# Mutating a nanobody against a CXXC zinc-binding protein

A cysteine, flanked in sequence by an arginine and a valine, lies in one strand of the site considered here. Around it are a tyrosine, asparagines and several glutamates. The target is a CXXC motif containing zinc binding protein from Strongyloidoidea, and the binder is a nanobody (VHH) of 118 residues. All structures and binding effects below are computed, and none has been measured.

Target sequence: MPVFALQIKCNLNGIDKLYVDDNVSFRWYLKLKCSSCGEEENKWKYVVFEETQDTAKGRSECHLIEKCFLCGRQNTLEIKGNSFKEYVSEKNEEYQTIVEFDCRGLEPTAFDFRNHWVAVAADSGIVFDDVDLTEKLWTEYDEKMERCVEISELESKFIVLKK

Starting nanobody: QVKLEESGGGLVQAGGSLRLSCAASGSIDSLFAMGWFRQAPGKEREFVADIALLGEKAYYADSVKGRFTIYRDNYKNTVYLQMNSLKPEDTAVYYCNAQDRFLKTRYWGQGTQVTVSS

Backbone model:
Amino acid sequence: MPVFALQIKCNLNGIDKLYVDDNVSFRWYLKLKCSSCGEEENKWKYVVFEETQDTAKGRSECHLIEKCFLCGRQNTLEIKGNSFKEYVSEKNEEYQTIVEFDCRGLEPTAFDFRNHWVAVAADSGIVFDDVDLTEKLWTEYDEKMERCVEISELESKFIVLKK
Amino acid sequence: QVKLEESGGGLVQAGGSLRLSCAASGSIDSLFAMGWFRQAPGKEREFVADIALLGEKAYYADSVKGRFTIYRDNYKNTVYLQMNSLKPEDTAVYYCNAQDRFLKTRYWGQGTQVTVSS
């Protein structure tokens, strides 16, 4: 059963780290493909860690249950609660894993950053909350260091982790 | 690699206005902010204003807020500082600077003198 890692990459200038505001309530916007038949809807869906659903066969908690319209297979996605990580300036401009998904019959194919991110300024430690990355560019001001700070060149991808 | 050329400084009476210009040339594709610092004789250089080049959001020191306006020419790599209601304490050398997306340091201009007489 494959685990997919969401990796993001960006250029942090004057920023020490970037993370989602609240791991339990953050909306992870994804595009998903059925692994069995390859059907992919051209619509964004979101999953939230604190919003769980029970499977018909057990008491397993998952964050998305859906039936493929084309092939009828019941597919599931679970956000791995022990997998949340920050994007850190020590590996600036490199892909870093920020969350993992345990998928059955689904393959995530795209991620949309949107808003509700948090950025922490390098050196000053000023916290910028409610950071909006919808346009994949964010600029603000570090009053202590008397400079603009920026997050740019945002990219994302999914990789399969071997277990 | 980036050259900043300031202009527009001079002598003005208190209550008057001046407009400073800073033109950037060279390898400018990676600049994301431009702005102004100033340094009065015997004092440390202090922040005046910055503008983010994309989105054009402006930031001001408290001492100039409401009196100074920083803005950008959309078709030139030029940033302006409109200084209104000038006071003698605004007397300083004004330095243009630019921030580069891939560098930790700034580019600096040579400075332009602003003198406000009482």
């Amino acid at each position: 059963m494959p685990v997919f890692a969401l990796q993001i990459k960006c250029n942090l200038n004057g920023i020490d780290k970037l993370y989602v505001d609240d791991n339990v309530s953050f909306r992870w916007y994804l595009k998903l493909k059925c692994s069995s038949c390859g059907e992919e809807e051209n619509k964004w869906k979101y999953v939230v860690f604190e919003e769980t659903q029970d499977t018909a066969k057990g008491r397993s908690e998952c964050h998305l249950i859906e039936k493929c319209f084309l092939c009828g297979r019941q597919n599931t996605l679970e956000i791995k609660g022990n997998s949340f990580k920050e994007y850190v300036s020590e590996k600036n401009e490199e892909y870093q894993t920020i969350v993992e998904f345990d998928c059955r019959g689904l393959e995530p194919t795209a991620f949309d950053f949107r808003n509700h991110w948090v950025a922490v300024a390098a050196d000053s430690g000023i916290v910028f909350d409610d950071v909006d990355l919808t346009e994949k560019l964010w600029t603000e001001y570090d009053e202590k260091m008397e400079r603009c700070v920026e997050i740019s060149e945002l990219e994302s991808k999914f990789i399969v982790l071997k277990k | 690699q980036v050259k900043l050329e300031e202009s527009g400084g001079g002598l003005v009476q208190a209550g008057g206005s001046l407009r400073l210009s800073c033109a950037a040339s060279g390898s400018i594709d990676s600049l994301f902010a431009m702005g102004w610092f100033r340094q009065a004789p015997g004092k440390e250089r202090e922040f005046v204003a910055d503008i983010a080049l994309l989105g054009e959001k402006a930031y001001y020191a408290d001492s100039v807020k409401g009196r100074f306006t920083i803005y950008r020419d959309n078709y030139k790599n030029t940033v302006y500082l409109q200084m209104n209601s000038l006071k003698p304490e605004d007397t300083a050398v004004y330095y243009c600077n630019a921030q580069d997306r891939f560098l930790k340091t700034r580019y600096w201009g040579q400075g332009t003198q602003v003198t406000v007489s009482s």

Residues are numbered sequentially along each chain, without an antibody numbering scheme. Mutations are always in the binder, and target residues are marked as such. Each variant is built on, and compared with, the incumbent, meaning the best design so far.

## Y59K

Problem: Is the nanobody a worse binder after Y59K, in CDR2?

Solution: Yes, it is predicted to bind far worse. Y59 lies against target E140, Y141 and C148. Lysine keeps only Y141 and forms a salt bridge with target E143, while binder D100 loses its backbone hydrogen bond to target N13. A flexible, charged chain seems a poor substitute for a broad ring, even on an acidic surface.

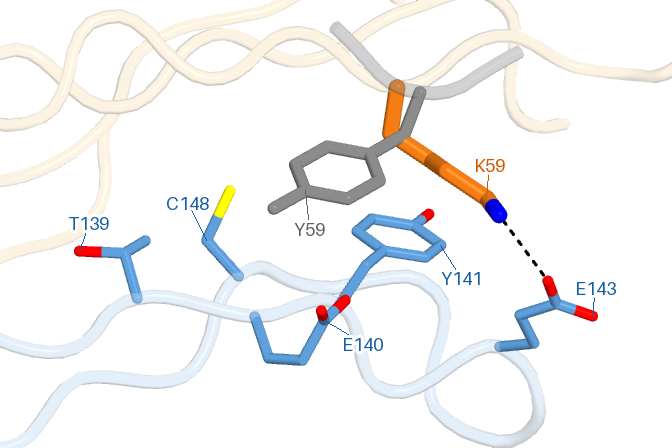
Y59K beside target E140, Y141, E143 and C148, with the old side chain gray, the new one orange and target residues blue. In every panel, a dashed line is a polar contact in that particular model; a bond that most other predictions lack is treated as absent in the text.

## D50N and L103H

Problem: What happens to binding when the nanobody carries D50N in CDR2 and L103H in CDR3?

Solution: Predicted binding stays level. N50 rests on target Y141 just as D50 does. L103 only grazes target N13, and histidine finds no lasting partner. Binder D100 again loses its bond to N13, so that bond appears dispensable, as does the charge at 50.

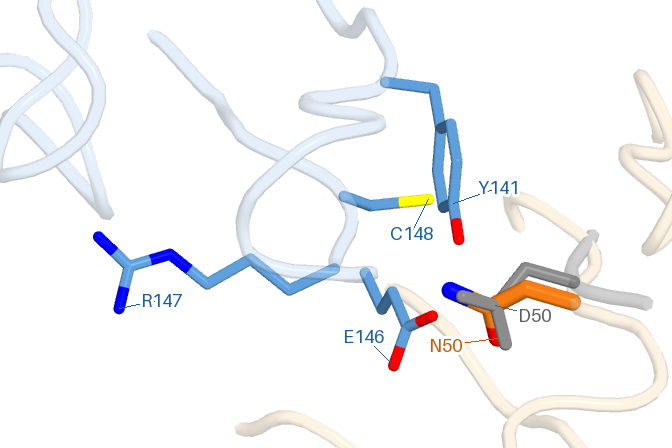
D50N near target Y141, E146, R147 and C148.

## D50V

Problem: Is D50V an upgrade?

Solution: No, it is computed to be more of a sidegrade. Valine retains the contact with target Y141 and adds one with C148. The position apparently accepts a small hydrophobic side chain as readily as a small polar one.

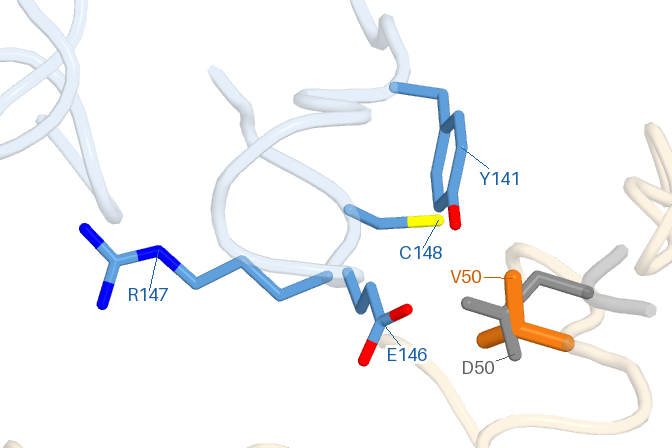
D50V near target Y141, E146, R147 and C148.

## F102Y

Problem: Explain briefly how F102Y, in CDR3, affects binding.

Solution: It leaves modelled binding as is. Both rings lean on target E153, and tyrosine adds a hydrogen bond to it. Such a bond may gain little over the bonds that both groups can make with water.

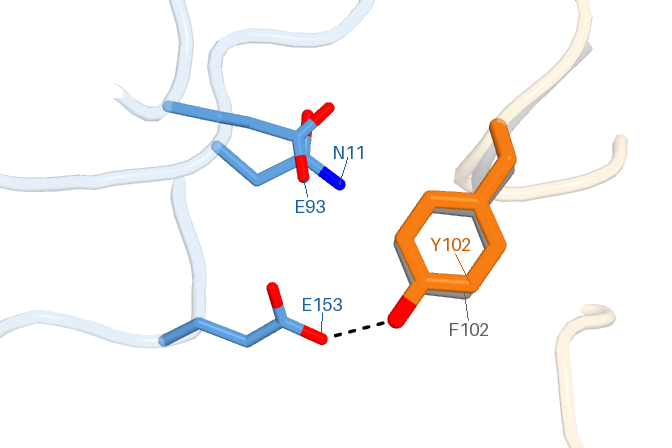
F102Y with target N11, E93 and E153.

## F102N and K104W

Problem: Would F102N with K104W, both in CDR3, be a step backward?

Solution: No, the prediction is more like standing still. N102 gives up the contact with target E153, while W104 settles against target G14 and R147, where lysine has no stable partner. Binder D50 gains a hydrogen bond to target Y141, and Y59 gains bonds to the target backbone at T139 and E140, but D100 and R101 lose their backbone bonds to target N13. Gains and losses may cancel.

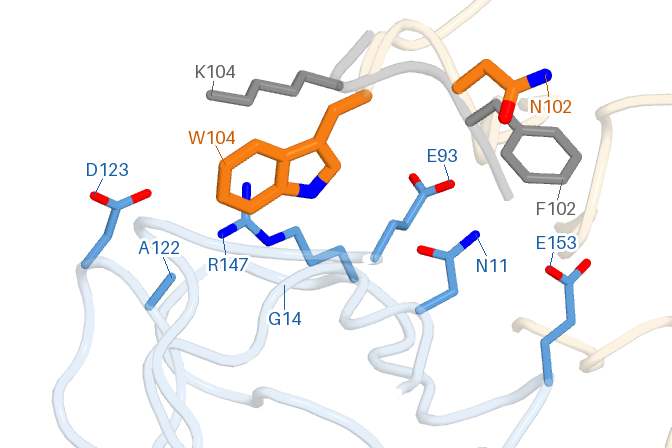
F102N and K104W among target N11, G14, D123, R147 and E153.

## F32Y

Problem: Rate F32Y, in CDR1: helps, hurts, or neutral?

Solution: It helps predicted binding, and the variant becomes the incumbent. F32 touches target N13, C148, V149 and E150. Tyrosine keeps N13 and C148 and adds a hydrogen bond to the C148 backbone. A ring that also pairs with a strand's backbone plausibly explains the gain, though other contacts shift too. Binder Y59 engages target T139 and R101 gains a bond to target N11, while Q99 leaves target C148 and the backbone bonds from D100 and R101 to target N13 disappear.

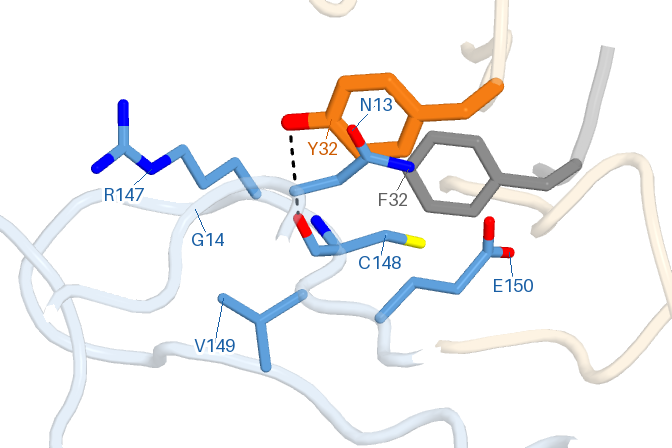
F32Y beside target N13, C148, V149 and E150.

## Y32D

Problem: Is the nanobody a worse binder than the incumbent after Y32D?

Solution: Yes, it is expected to bind far worse. No reliable bound arrangement emerges, so the new contacts cannot be read. Aspartate presumably cannot replace the ring between target N13 and C148, and its charge may be unwelcome near target E150.

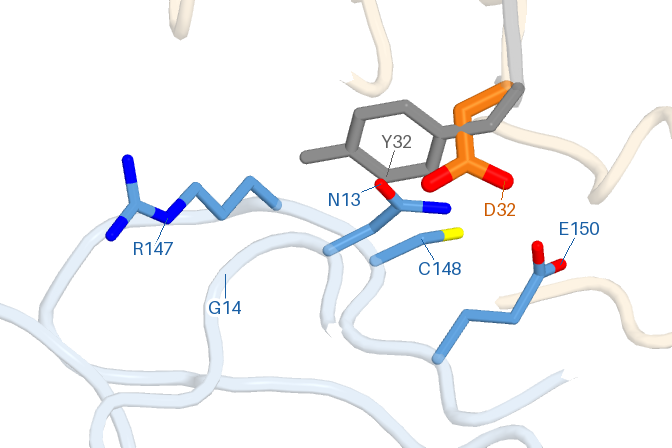
Y32D laid onto the incumbent's pose, near target N13, C148 and E150.

## Q99M

Problem: What happens to binding when the nanobody carries Q99M in CDR3?

Solution: Binding probably stays level, according to the prediction. Methionine rests against target R147 as glutamine does, which suggests that the amide is unnecessary. Elsewhere, binder D50 gains a hydrogen bond to the target C148 backbone and R101 loses one to target N11.

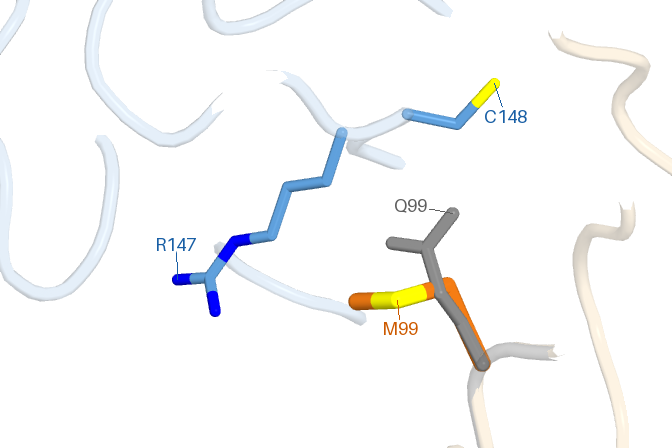
Q99M beside target R147 and C148.

## R106K

Problem: Is R106K, in CDR3, an upgrade?

Solution: Yes, it is a predicted upgrade, and it joins Y32 in the incumbent. Arginine hydrogen-bonds to the backbone of target M145 and E146, whereas lysine bonds only to E146. Binder D50 trades contact with target C148 for a hydrogen bond to target Y141, and Q99 regains C148. The positive charge is preserved, but these contacts do not clearly explain the improvement.

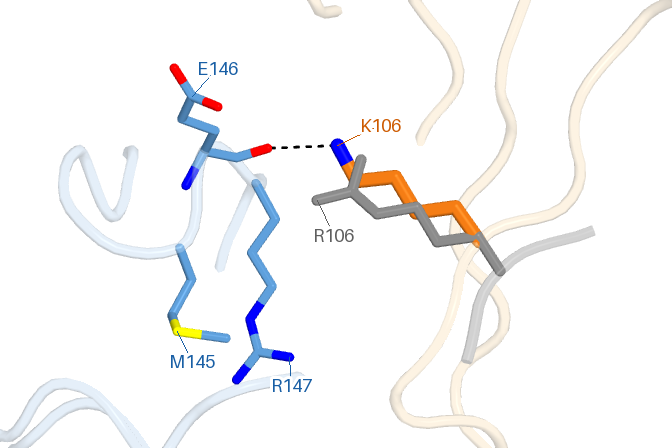
R106K near target M145, E146 and R147.

## L54F

Problem: Explain briefly how L54F, in CDR2, affects binding.

Solution: It erodes predicted binding. Leucine sits against L137 in a target loop, while phenylalanine merely brushes target L137, T139 and E150. Binder Y59 also exchanges packing on T139 for a hydrogen bond to it. Both side chains at 54 are hydrophobic, so shape is the likely issue: the branched one seems to fit better than the larger, flat one.

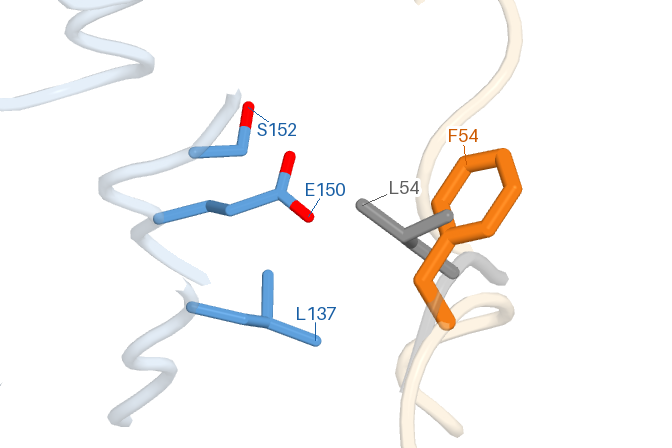
L54F near target L137, E150 and S152.

## K106D

Problem: Would K106D be a step backward?

Solution: Yes, modelled binding worsens sharply. Aspartate forms a salt bridge with target R147 but cannot donate lysine's hydrogen bond to the target E146 backbone. Binder D50 also loses its bond to target Y141 and returns to C148. One favorable charge pair probably cannot offset losing a donor and adding an acid to a mostly acidic neighborhood.

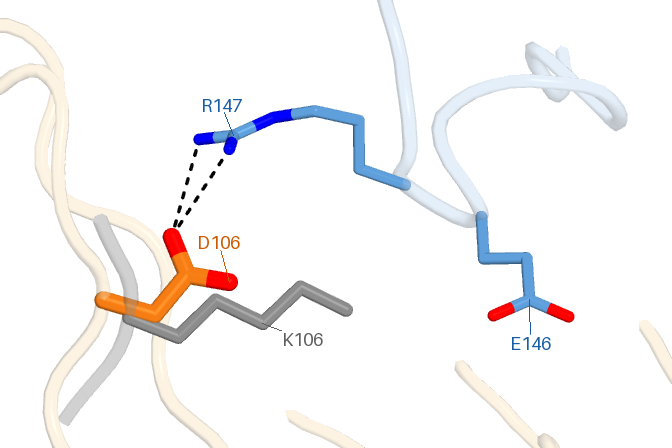
K106D beside target E146 and R147.

## Q99S

Problem: Rate Q99S: helps, hurts, or neutral?

Solution: It is computed to be neutral. In this incumbent, Q99 touches target R147 and C148 and hydrogen-bonds to the C148 backbone, whereas serine only skims R147. Binder D50 takes over both roles at C148, giving up its bond to target Y141, and K104 reaches target D123. This compensation may be why the smaller side chain costs so little.

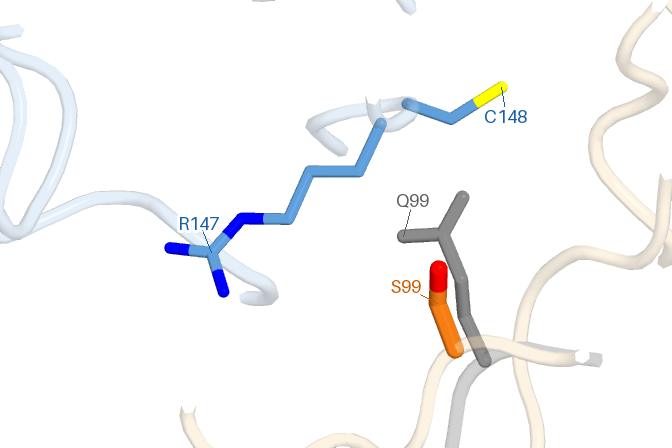
Q99S beside target R147 and C148.

## D50E and Y59F

Problem: Is the nanobody a worse binder than the incumbent after D50E with Y59F?

Solution: No, it is predicted to bind better, and both mutations are carried forward. D50 touches and hydrogen-bonds to target Y141. The longer E50 lies along target Y141, R147 and C148 and bonds to the C148 backbone, displacing binder Q99 from that residue.

F59 loses tyrosine's bonds to the backbone of target T139 and E140 but still covers T139, E140, Y141 and C148. Binder K57 now touches T139 and bonds to its backbone, and K104 meets target D123. Extra reach at 50 and a preserved ring at 59 are a plausible combination, but neither mutation is tested alone, so neither can take the credit.

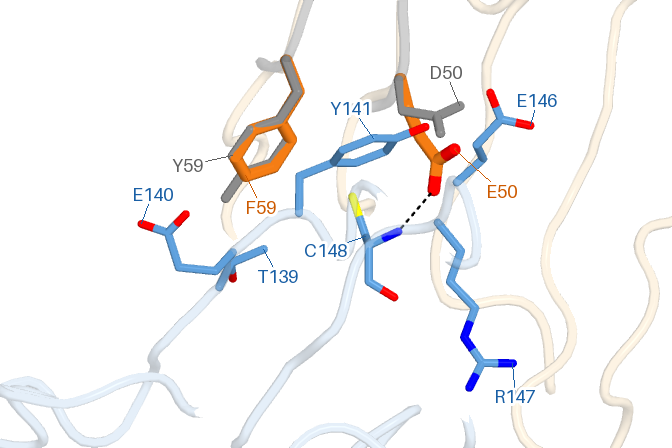
D50E and Y59F along target T139, E140, Y141, R147 and C148.

## Y32N

Problem: What happens to binding when the nanobody carries Y32N?

Solution: Predicted binding deteriorates. Asparagine only grazes target N13 and E150, losing tyrosine's packing and its bond to the target C148 backbone. Binder E50 loses its own bond to that backbone and its contact with target R147, and K104 leaves target D123. Q99 returns to C148 and R101 bonds to N13, apparently without making up the loss. Polarity alone does not seem to replace the ring.

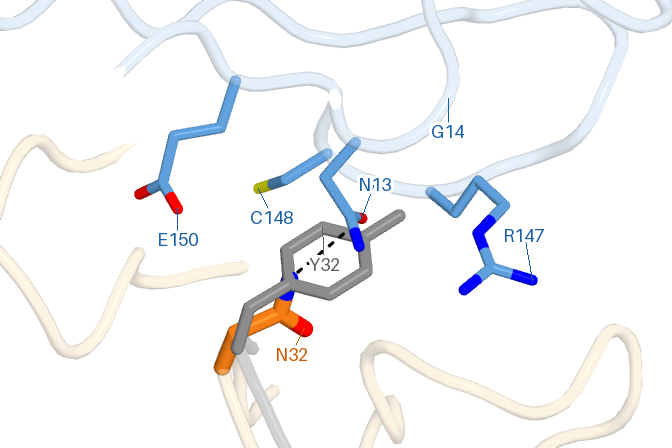
Y32N near target N13, C148 and E150.

## A52R

Problem: Is A52R, in CDR2, an upgrade?

Solution: No, it is computed to be a large downgrade. Alanine fits against target T139, and with arginine the complex has no dependable pose. Target E140 and E150 might seem attractive partners, but the likeliest reading is that there is no room for so long a side chain.

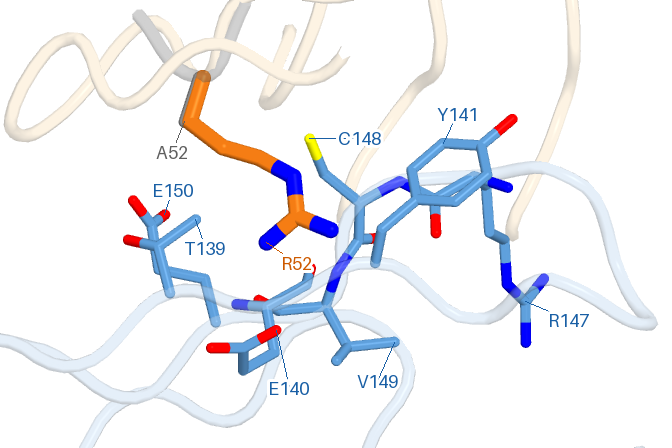
A52R laid onto the incumbent's pose, near target T139, E140, C148 and E150.

## Y32V

Problem: Explain briefly how Y32V affects binding.

Solution: It weakens modelled binding. Valine makes only glancing contact with target N13 and loses C148. As with asparagine, binder E50 loses target R147 and its bond to C148, K104 leaves target D123, and Q99 moves back onto C148. Binder L103 adds a backbone bond to target R147. Since small polar and small hydrophobic residues both fall short, position 32 probably needs the size of a ring.

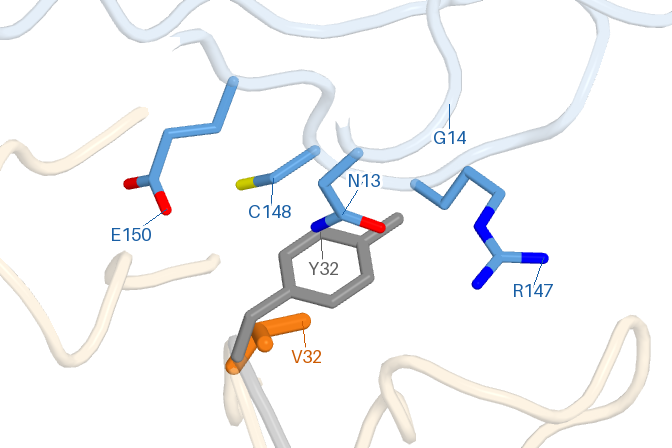
Y32V near target N13, C148 and E150.

## K104I and K106E

Problem: Would K104I with K106E be a step backward?

Solution: Yes, predicted binding worsens greatly. K104 touches target M145 and forms a salt bridge with target D123, while K106 bonds to the target E146 backbone. Neither replacement holds any target residue. The result echoes K106D and suggests that this acidic surface disfavors a more negative CDR3, although the share due to K104I is unknown.

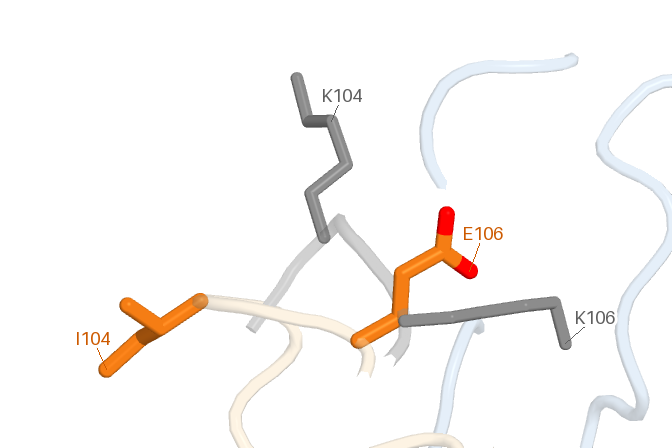
K104I and K106E, with the incumbent laid onto the variant's pose and no target residue drawn.

## The final design

The best design carries F32Y, D50E, Y59F and R106K. It is predicted to bind far better than the starting nanobody, and its interface is modelled with confidence.

Final nanobody: QVKLEESGGGLVQAGGSLRLSCAASGSIDSLYAMGWFRQAPGKEREFVAEIALLGEKAFYADSVKGRFTIYRDNYKNTVYLQMNSLKPEDTAVYYCNAQDRFLKTKYWGQGTQVTVSS

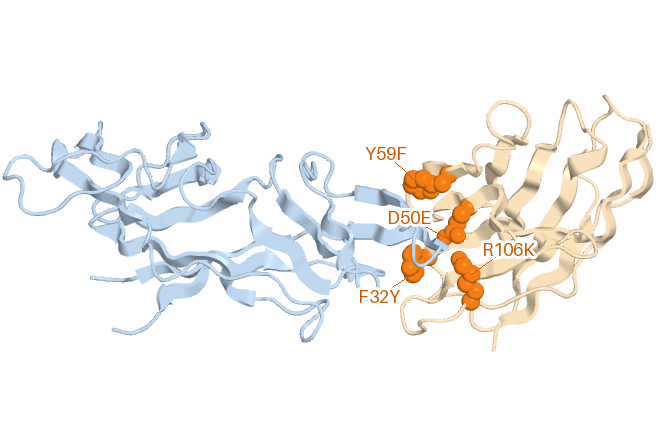
The final complex, with the target pale blue, the binder pale orange and the side chains that differ from the start as orange spheres.

## What this target wants from a binder

The predictions favor a binder built around target C148 and Y141. Binder position 32 does best with tyrosine, which supplies both a ring and a hydrogen bond to the C148 backbone. Position 59 favors an aromatic ring across target T139 to Y141 and C148. Glutamate at 50 reaches the C148 backbone, though its benefit is seen only together with F59. Binder A33 on target C148, and framework F47 and F37 on target Y141 and E146, complete this patch but are never varied.

Around it, the predictions favor a small residue at 52, leucine at 54 and lysine at 106. Binder K57, R101 and K104 pair with target E140, E93 and D123, although their individual value is not isolated. Positions 99 and 102 appear tolerant.

The changes to avoid are small side chains at 32, especially aspartate, lysine at 59, arginine at 52, phenylalanine at 54 and an acid at 106. A new salt bridge is not enough to recommend a mutation: those formed by K59 and D106 both accompany large predicted losses.